A binder for this site on the DUF309 domain-containing protein from Nitratiruptoraceae has to deal with two kinds of chemistry at once. The surface is mostly helical, and it sets a run of glutamates beside aromatic and aliphatic side chains, with arginines close by. Covering the greasy groups means displacing water next to charges that are costly to leave unpaired.

The target sequence is: MKALQEFIDLIKKEQFYEAHEVLEEIWFPRRKSKDVYILVLKGFINASVALELRRLGRVENAKKVWQNYLKYKVLINECKEPFFERTAKFLDSCYDKYLS

The binder is a nanobody, starting from: EVQLVESGGGLVQPGGSLRLSCAASGFTFSDYPKGWFRQAPGQEREFVAWISRSGRSTYYSDSAKGRFTISRDNAKNTVYLQMNSLKPEDTGVYFCAKGLSLALWNDPLASWGQGTQVTVSS

This is the structural model for those sequences.
Amino acid sequence: MKALQEFIDLIKKEQFYEAHEVLEEIWFPRRKSKDVYILVLKGFINASVALELRRLGRVENAKKVWQNYLKYKVLINECKEPFFERTAKFLDSCYDKYLS
Amino acid sequence: EVQLVESGGGLVQPGGSLRLSCAASGFTFSDYPKGWFRQAPGQEREFVAWISRSGRSTYYSDSAKGRFTISRDNAKNTVYLQMNSLKPEDTGVYFCAKGLSLALWNDPLASWGQGTQVTVSS
């Protein structure tokens, strides 16, 4: 998915706030949906927000928001979207780099 | 301390207009997106409008689209809601909000004003 590649690329540049905006545009029109695909996107948004909070020095808030990502990440097994698993692996490595 | 102070509410007839303002202090205004939420008596607070921290992206509820416009003035630390073609169902207390993302289901960072009353009545 083109948007997920852009999301990953922005996070690699440490543009965490901009990364979340890429997915927010896709998530927002369907934000009330209980579709697992949309919920996983919400999880990815939360991950990038957590990284931005860390960059701003808000470490405890960042860790709390990261828990939201973890909550939605478990739903990836239900989506059968190849890029979701890749994106989650990438984000988990970001946790080790920035939040651990 | 973070402060958000709403103003500009009032009583207006259906079809009328109001401009709400939210003056912000105690944080770096340009670093955060802002939004407007509203609450009618006995109802949950509902989303109305949201503006990204740069001002480039705006989002509206279905009921607000085409009638309301959110804007921000970073030099004045103020966010606005221009409300046109008002309807009785727009009646409620309007709250200014500061946060990072609309998608945050547990938002320890949201800050809210005290609200300003908007009443649309014939």
């Amino acid at each position: 998915m083109k948007a997920l590649q852009e999301f990953i690329d922005l996070i690699k540049k440490e543009q965490f706030y901009e990364a979340h905006e890429v997915l927010e545009e896709i998530w927002f029109p369907r934000r009330k949906s209980k579709d697992v695909y949309i919920l996983v996107l919400k999880g990815f948004i939360n991950a990038s927000v957590a990284l931005e909070l860390r960059r701003l020095g808000r470490v405890e808030n960042a860790k709390k928001v990261w828990q939201n990502y973890l909550k939605y990440k478990v739903l990836i097994n239900e989506c059968k979207e190849p890029f979701f698993e890749r994106t989650a692996k990438f984000l988990d490595s970001c946790y080790d780099k920035y939040l651990s | 301390e973070v402060q958000l102070v709403e103003s500009g509410g009032g009583l207006v007839q259906p079809g009328g207009s109001l401009r709400l303002s939210c003056a912000a202090s105690g944080f770096t205004f340009s670093d955060y997106p802002k939004g407007w939420f509203r609450q009618a008596p006995g109802q949950e607070r509902e989303f109305v409008a949201w503006i990204s921290r740069s001002g480039r992206s705006t989002y509206y509820s279905d009921s607000a689209k085409g009638r309301f416009t959110i804007s921000r003035d970073n030099a004045k630390n103020t966010v606005y809601l221009q409300m046109n073609s008002l309807k009785p169902e727009d009646t409620g207390v309007y709250f200014c909000a500061k946060g990072l993302s609309l998608a945050l289901w547990n938002d320890p960072l949201a800050s809210w004003g005290q609200g300003t009353q908007v009443t649309v009545s014939s």

All structures and changes in binding here are predictions, and none has been measured. Residues are numbered sequentially along each chain, without an antibody scheme.

At the outset, the nanobody's CDR3 lays Leu100, Leu102, Ala103 and Leu104 across a patch that includes the target's Trp27, Phe28, Ile45 and Val49. From CDR2, Arg53 pairs with target Glu18 and Glu52, while framework Phe47 leans on target Phe28. This design is the current lead until a mutant displaces it.

Following S57K in CDR2, the target is predicted to be bound far better than by the starting design. The serine only grazes target Glu25, whereas lysine is long enough to lie against it and form a salt bridge. That pairing may help in this particular background, though it does not establish that the position needs a charge. The mutant becomes the current lead.

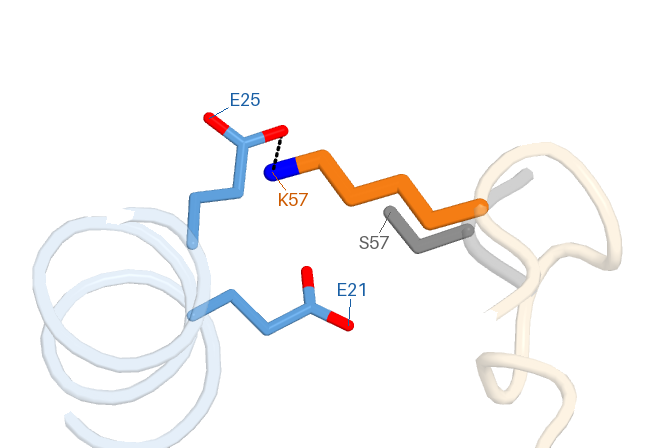
S57K beside target Glu21 and Glu25, with the old side chain in gray, the new one in orange and target residues in blue. Dashes in these pictures mark polar contacts in a single prediction; the text goes by what most predictions agree on, which may be fewer bonds.

The double mutant P33W and L104Y, modelled against the target, shows a large loss in affinity. In CDR1, Trp33 keeps the proline's contact with target Tyr17, adds a hydrogen bond to it and reaches target His20. In CDR3, Leu104 sits against target Asn46, Val49 and Val65, of which tyrosine retains only Val65. Either larger ring could be a poor fit, and neither mutation is kept.

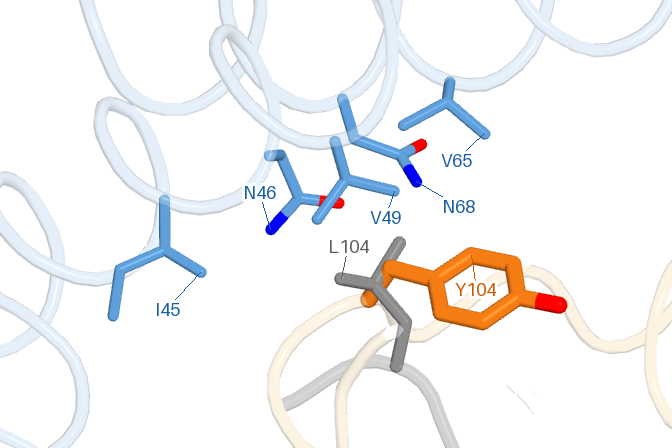
L104Y with target Ile45, Asn46, Val49, Val65 and Asn68.

With S52G in CDR2, predicted affinity increases. Serine and glycine both merely brush target Tyr17 and Glu21, so the local contacts do not explain the gain. Elsewhere, binder Tyr32 gains a hydrogen bond to target Arg58, binder Arg53 trades a salt bridge with target Glu18 for one with Glu52, and binder Leu109 leaves target Leu53. Glycine may let the loop settle differently. It is carried forward.

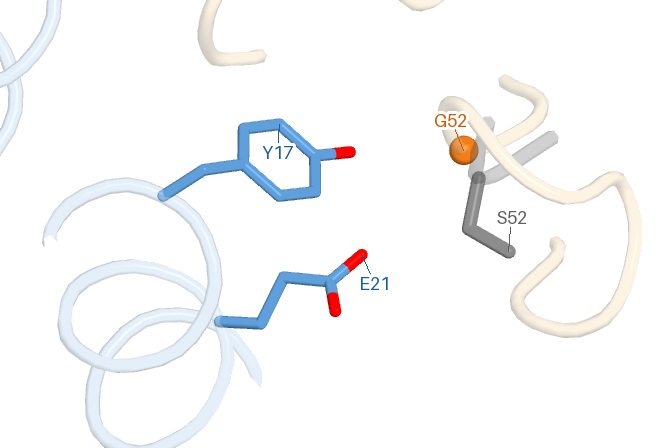
S52G with target Tyr17 and Glu21.

Introduced together into CDR2, R53L and K57P are a large setback for predicted binding. Leu53 still rests on target Tyr17 and removes a positive charge near target Arg55, but it loses the backbone hydrogen bond to Tyr17 and the salt bridge to target Glu52. Pro57 gives up the bridge to target Glu25 and also restricts the backbone. The damage cannot be apportioned between them, and the current lead stands.

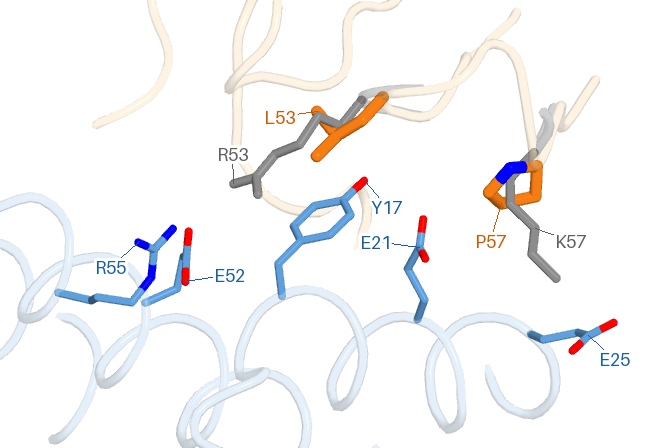
R53L and K57P with target Tyr17, Glu21, Glu25, Glu52 and Arg55.

After P33S in CDR1, the target is expected to be bound better than by the current lead. Proline offers target Tyr17 only a nonpolar surface, while serine makes a hydrogen bond to it. Binder Asp31 and Tyr32 also settle onto target Leu56 as binder Leu100 leaves it, and binder Arg53 recovers target Glu18. Tryptophan made a hydrogen bond here too, so serine's merit may be supplying one with little bulk. Ser33 joins the lead.

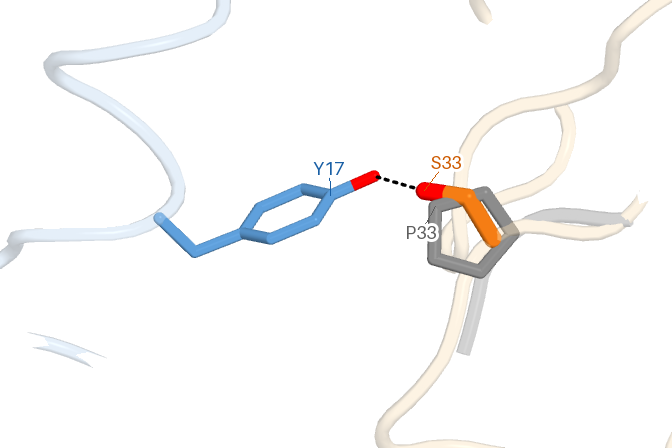
P33S with target Tyr17.

Mutant D107S shows essentially no change in computed affinity. The CDR3 aspartate hydrogen-bonds to target Asn68, and serine makes no lasting contact at all. That bond seems to be worth little, perhaps because water serves both partners about as well. The lead keeps Asp107.

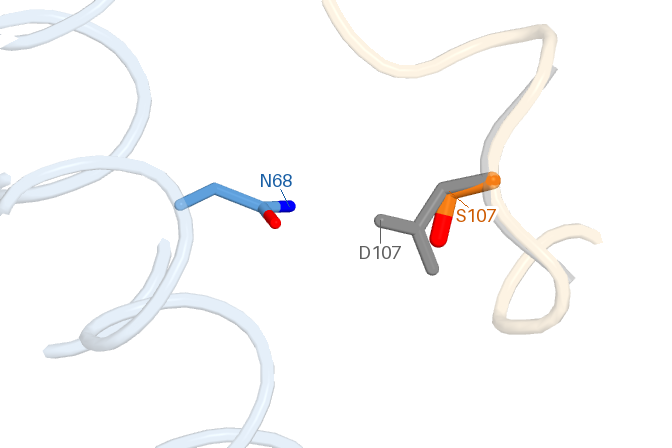
D107S with target Asn68.

With K57R, affinity for the target is predicted to stay put. The binder's lysine lies along target Glu21 and pairs with Glu25, and arginine's broader charged group forms salt bridges with both. The added pairing may only repay the cost of stripping water from the charges. Lys57 stays.

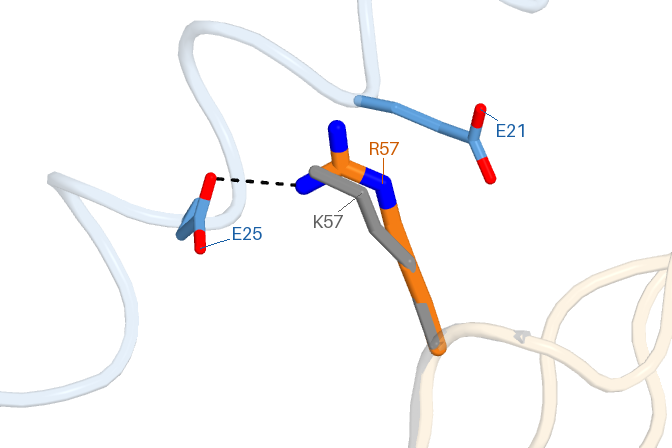
K57R with target Glu21 and Glu25.

Introduced into CDR3, A103W is a severe setback for modelled binding. The alanine methyl tucks against target Trp27 and Ile45, while the indole keeps Trp27 but meets Lys42 in place of Ile45. Its neighbours suffer too: binder Ser101 loses its contact with target His20 and its hydrogen bond to Glu24, and binder Leu104 comes off target Asn46. I read this as a side chain too big for its space displacing the loop. Ala103 is retained.

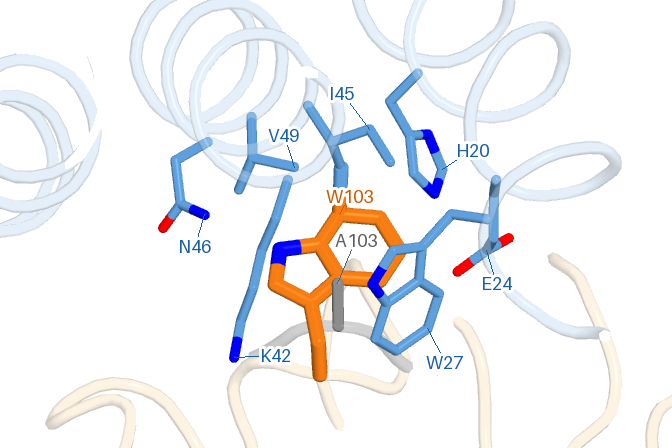
A103W with target His20, Glu24, Trp27, Lys42, Ile45, Asn46 and Val49.

Following Y32S and D107N, the target is predicted to be bound worse than by the current lead. Shortening binder Tyr32 removes its packing against target Leu56 and its hydrogen bond to Arg58, and binder Asn107 only skims target Asn68. Binder Asp31 also loses target Leu56, and binder Arg53 loses target Glu18. Since serine was tolerated at 107, the missing tyrosine is the likelier cause, though it is not tested alone. Both mutations are dropped.

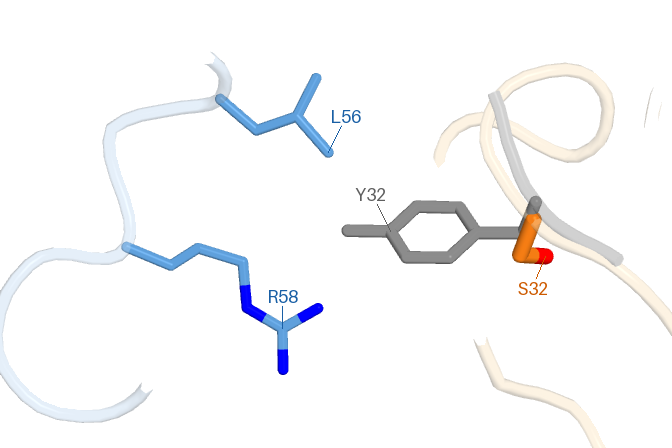
Y32S with target Leu56 and Arg58.

Mutant L100S, set against the target, shows a large loss in predicted affinity. This CDR3 leucine nestles among target Tyr17, Val49, Glu52 and Leu53, with a backbone hydrogen bond to His20. Serine keeps only glancing contacts, and binder Tyr32, Arg53 and Ser101 each lose an interaction as well. The leucine probably both buries nonpolar surface and steadies the surrounding loops, and it remains in the lead.

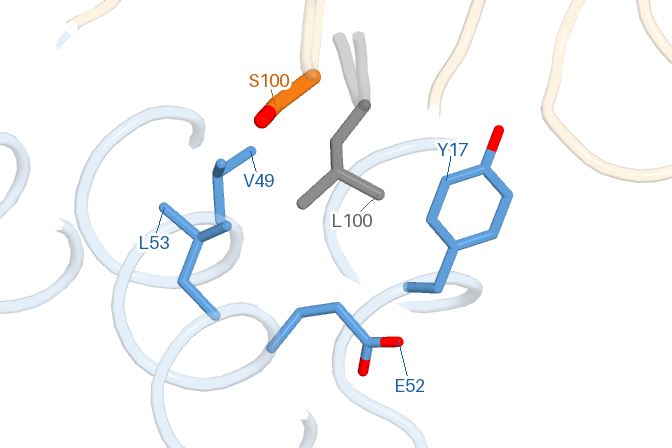
L100S with target Tyr17, Val49, Glu52 and Leu53.

With Y59I in CDR2, affinity is expected to decrease. Both side chains lie against target Glu24 and Phe28, so the contacts alone give no reason. A flat ring may cover that surface better than a short, branched chain can. The lead keeps Tyr59.

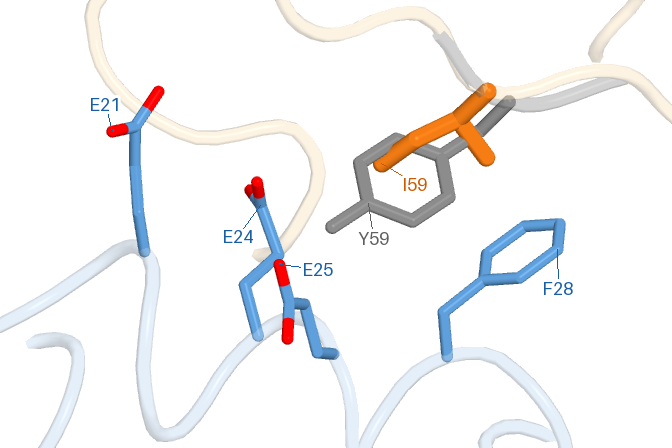
Y59I with target Glu21, Glu24, Glu25 and Phe28.

Placed in CDR3, S101P is a major setback for predicted binding. Serine touches target His20 and hydrogen-bonds to Glu24, and proline exchanges both for a contact with target Val49. Binder Leu100 also loses its backbone hydrogen bond to His20, and binder Tyr32 slips off target Leu56. Proline has neither a hydroxyl nor an amide hydrogen to donate, and its ring probably distorts the loop. It is not kept.

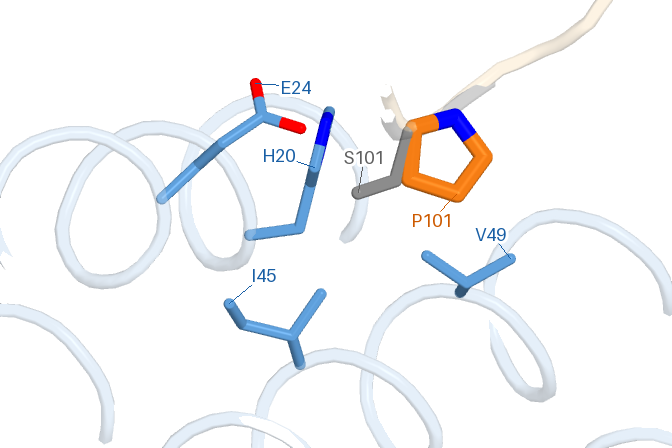
S101P with target His20, Glu24, Ile45 and Val49.

After K34M in CDR1 and W105I in CDR3, the target is predicted to be bound better than by the current lead. Neither position holds a stable contact with the target just before or after the change, although binder Trp105 did touch target Asn68 and Lys71 in the starting design. The only new contact is between binder Tyr59 and target Glu25, which hardly explains the result. An indirect effect on loop shape is possible, but neither mutation can be credited alone. Both go into the lead.

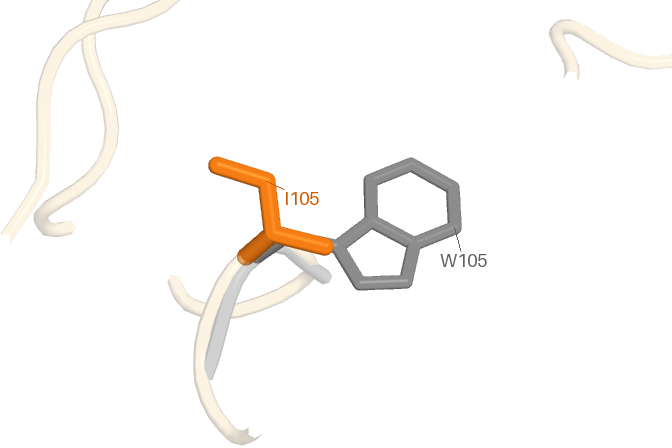
W105I, with no target residue near enough to be drawn.

Mutant L104M shows about the same modelled affinity as the current lead. Methionine meets the same target residues as the CDR3 leucine, namely Asn46, Val49 and Val65. A flexible nonpolar chain of similar size apparently does the same job. Leu104 stays.

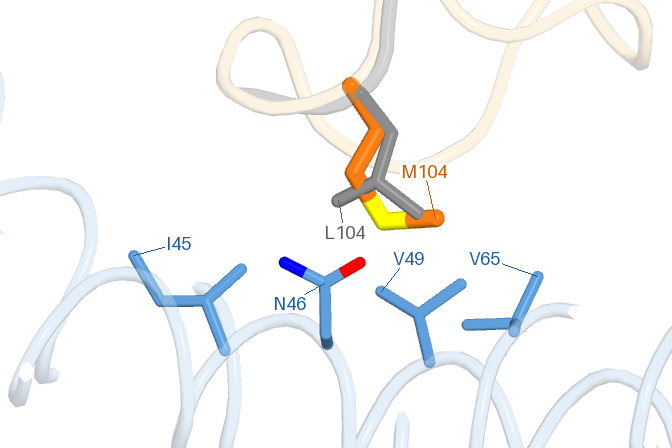
L104M with target Ile45, Asn46, Val49 and Val65.

With K57T, predicted affinity holds roughly steady. Threonine gives up the salt bridge to target Glu25 and scarcely reaches Glu21, and binder Tyr59 loses its own contact with Glu25. Given the large gain when lysine arrived, this is surprising. The intervening mutations may have made the bridge dispensable, or it may never have been the whole explanation. The lead retains Lys57.

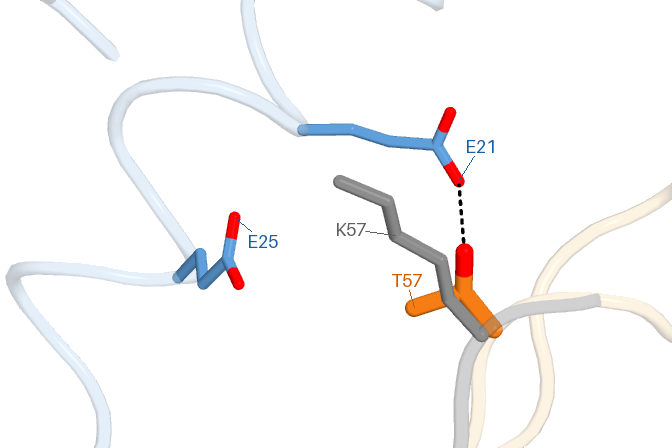
K57T with target Glu21 and Glu25.

Introduced into CDR3, L102F is a neutral change for computed binding. Phenylalanine preserves the backbone hydrogen bond to target Glu24 and the packing against Trp27 and Phe28, and it extends to target Arg31. Leucine seems to cover the useful surface already, and it is kept.

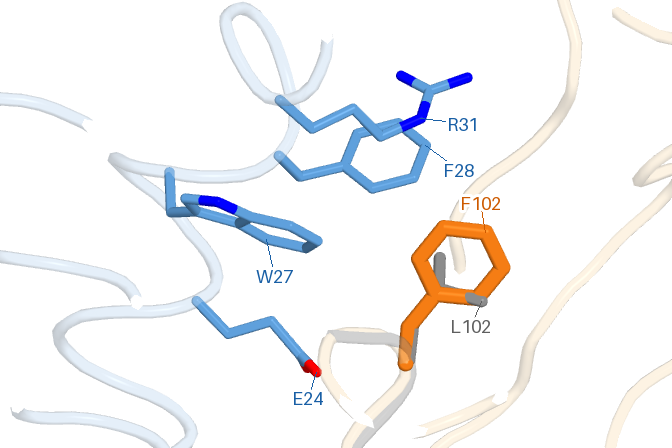
L102F with target Glu24, Trp27, Phe28 and Arg31.

Following D31V and K57S, the target is expected to be bound about as well as by the current lead. In CDR1, valine rests on target Leu56 just as aspartate does, although binder Tyr32 loses that contact. Binder Ser57 forfeits the salt bridge to target Glu25 and only brushes Glu21. The mutations could offset each other, but the result agrees with K57T in suggesting that this background can do without the charge. The lead is unchanged.

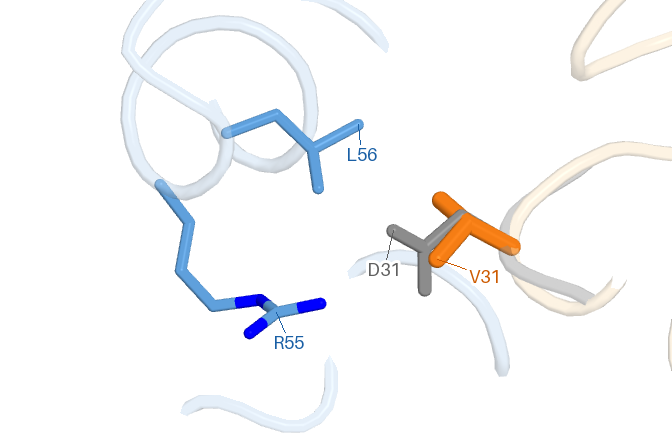
D31V with target Arg55 and Leu56.

The best design overall carries P33S, K34M, S52G, S57K and W105I. It is predicted to bind far better than the start, and its interface is modelled with confidence.

Its sequence is: EVQLVESGGGLVQPGGSLRLSCAASGFTFSDYSMGWFRQAPGQEREFVAWIGRSGRKTYYSDSAKGRFTISRDNAKNTVYLQMNSLKPEDTGVYFCAKGLSLALINDPLASWGQGTQVTVSS

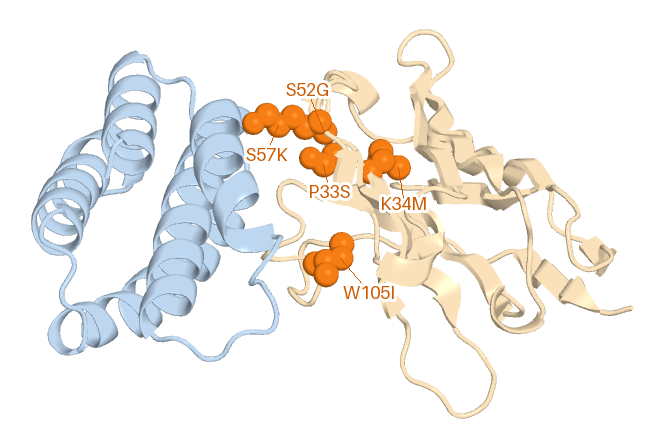
The whole final complex, with the target in pale blue, the binder in pale orange and the side chains that differ from the start as orange spheres.

Above all, the predictions favor a closely fitted CDR3. That means a substantial nonpolar side chain at binder position 100 against target Tyr17, Val49 and Leu53, a small hydrogen-bond donor at 101 for target Glu24, and a small residue at 103 beside target Trp27 and Ile45. There is more latitude at binder position 102, where leucine or phenylalanine serves, and at 104, which takes leucine or methionine.

Around that core, they favor a binder with serine at 33 facing target Tyr17, glycine at 52 and tyrosine at 59 against target Glu24 and Phe28. Support for the binder's Tyr32, Arg53, Met34 and Ile105 comes only from paired mutations. Lysine at 57 helps the starting design greatly, yet arginine or threonine does as well in later leads, and the hydrogen bond from 107 appears optional.

The changes to avoid, on these predictions, are a small polar residue at 100, proline at 101, a bulky ring at 103 and isoleucine in place of the ring at 59, along with the pairs P33W with L104Y, R53L with K57P, and Y32S with D107N.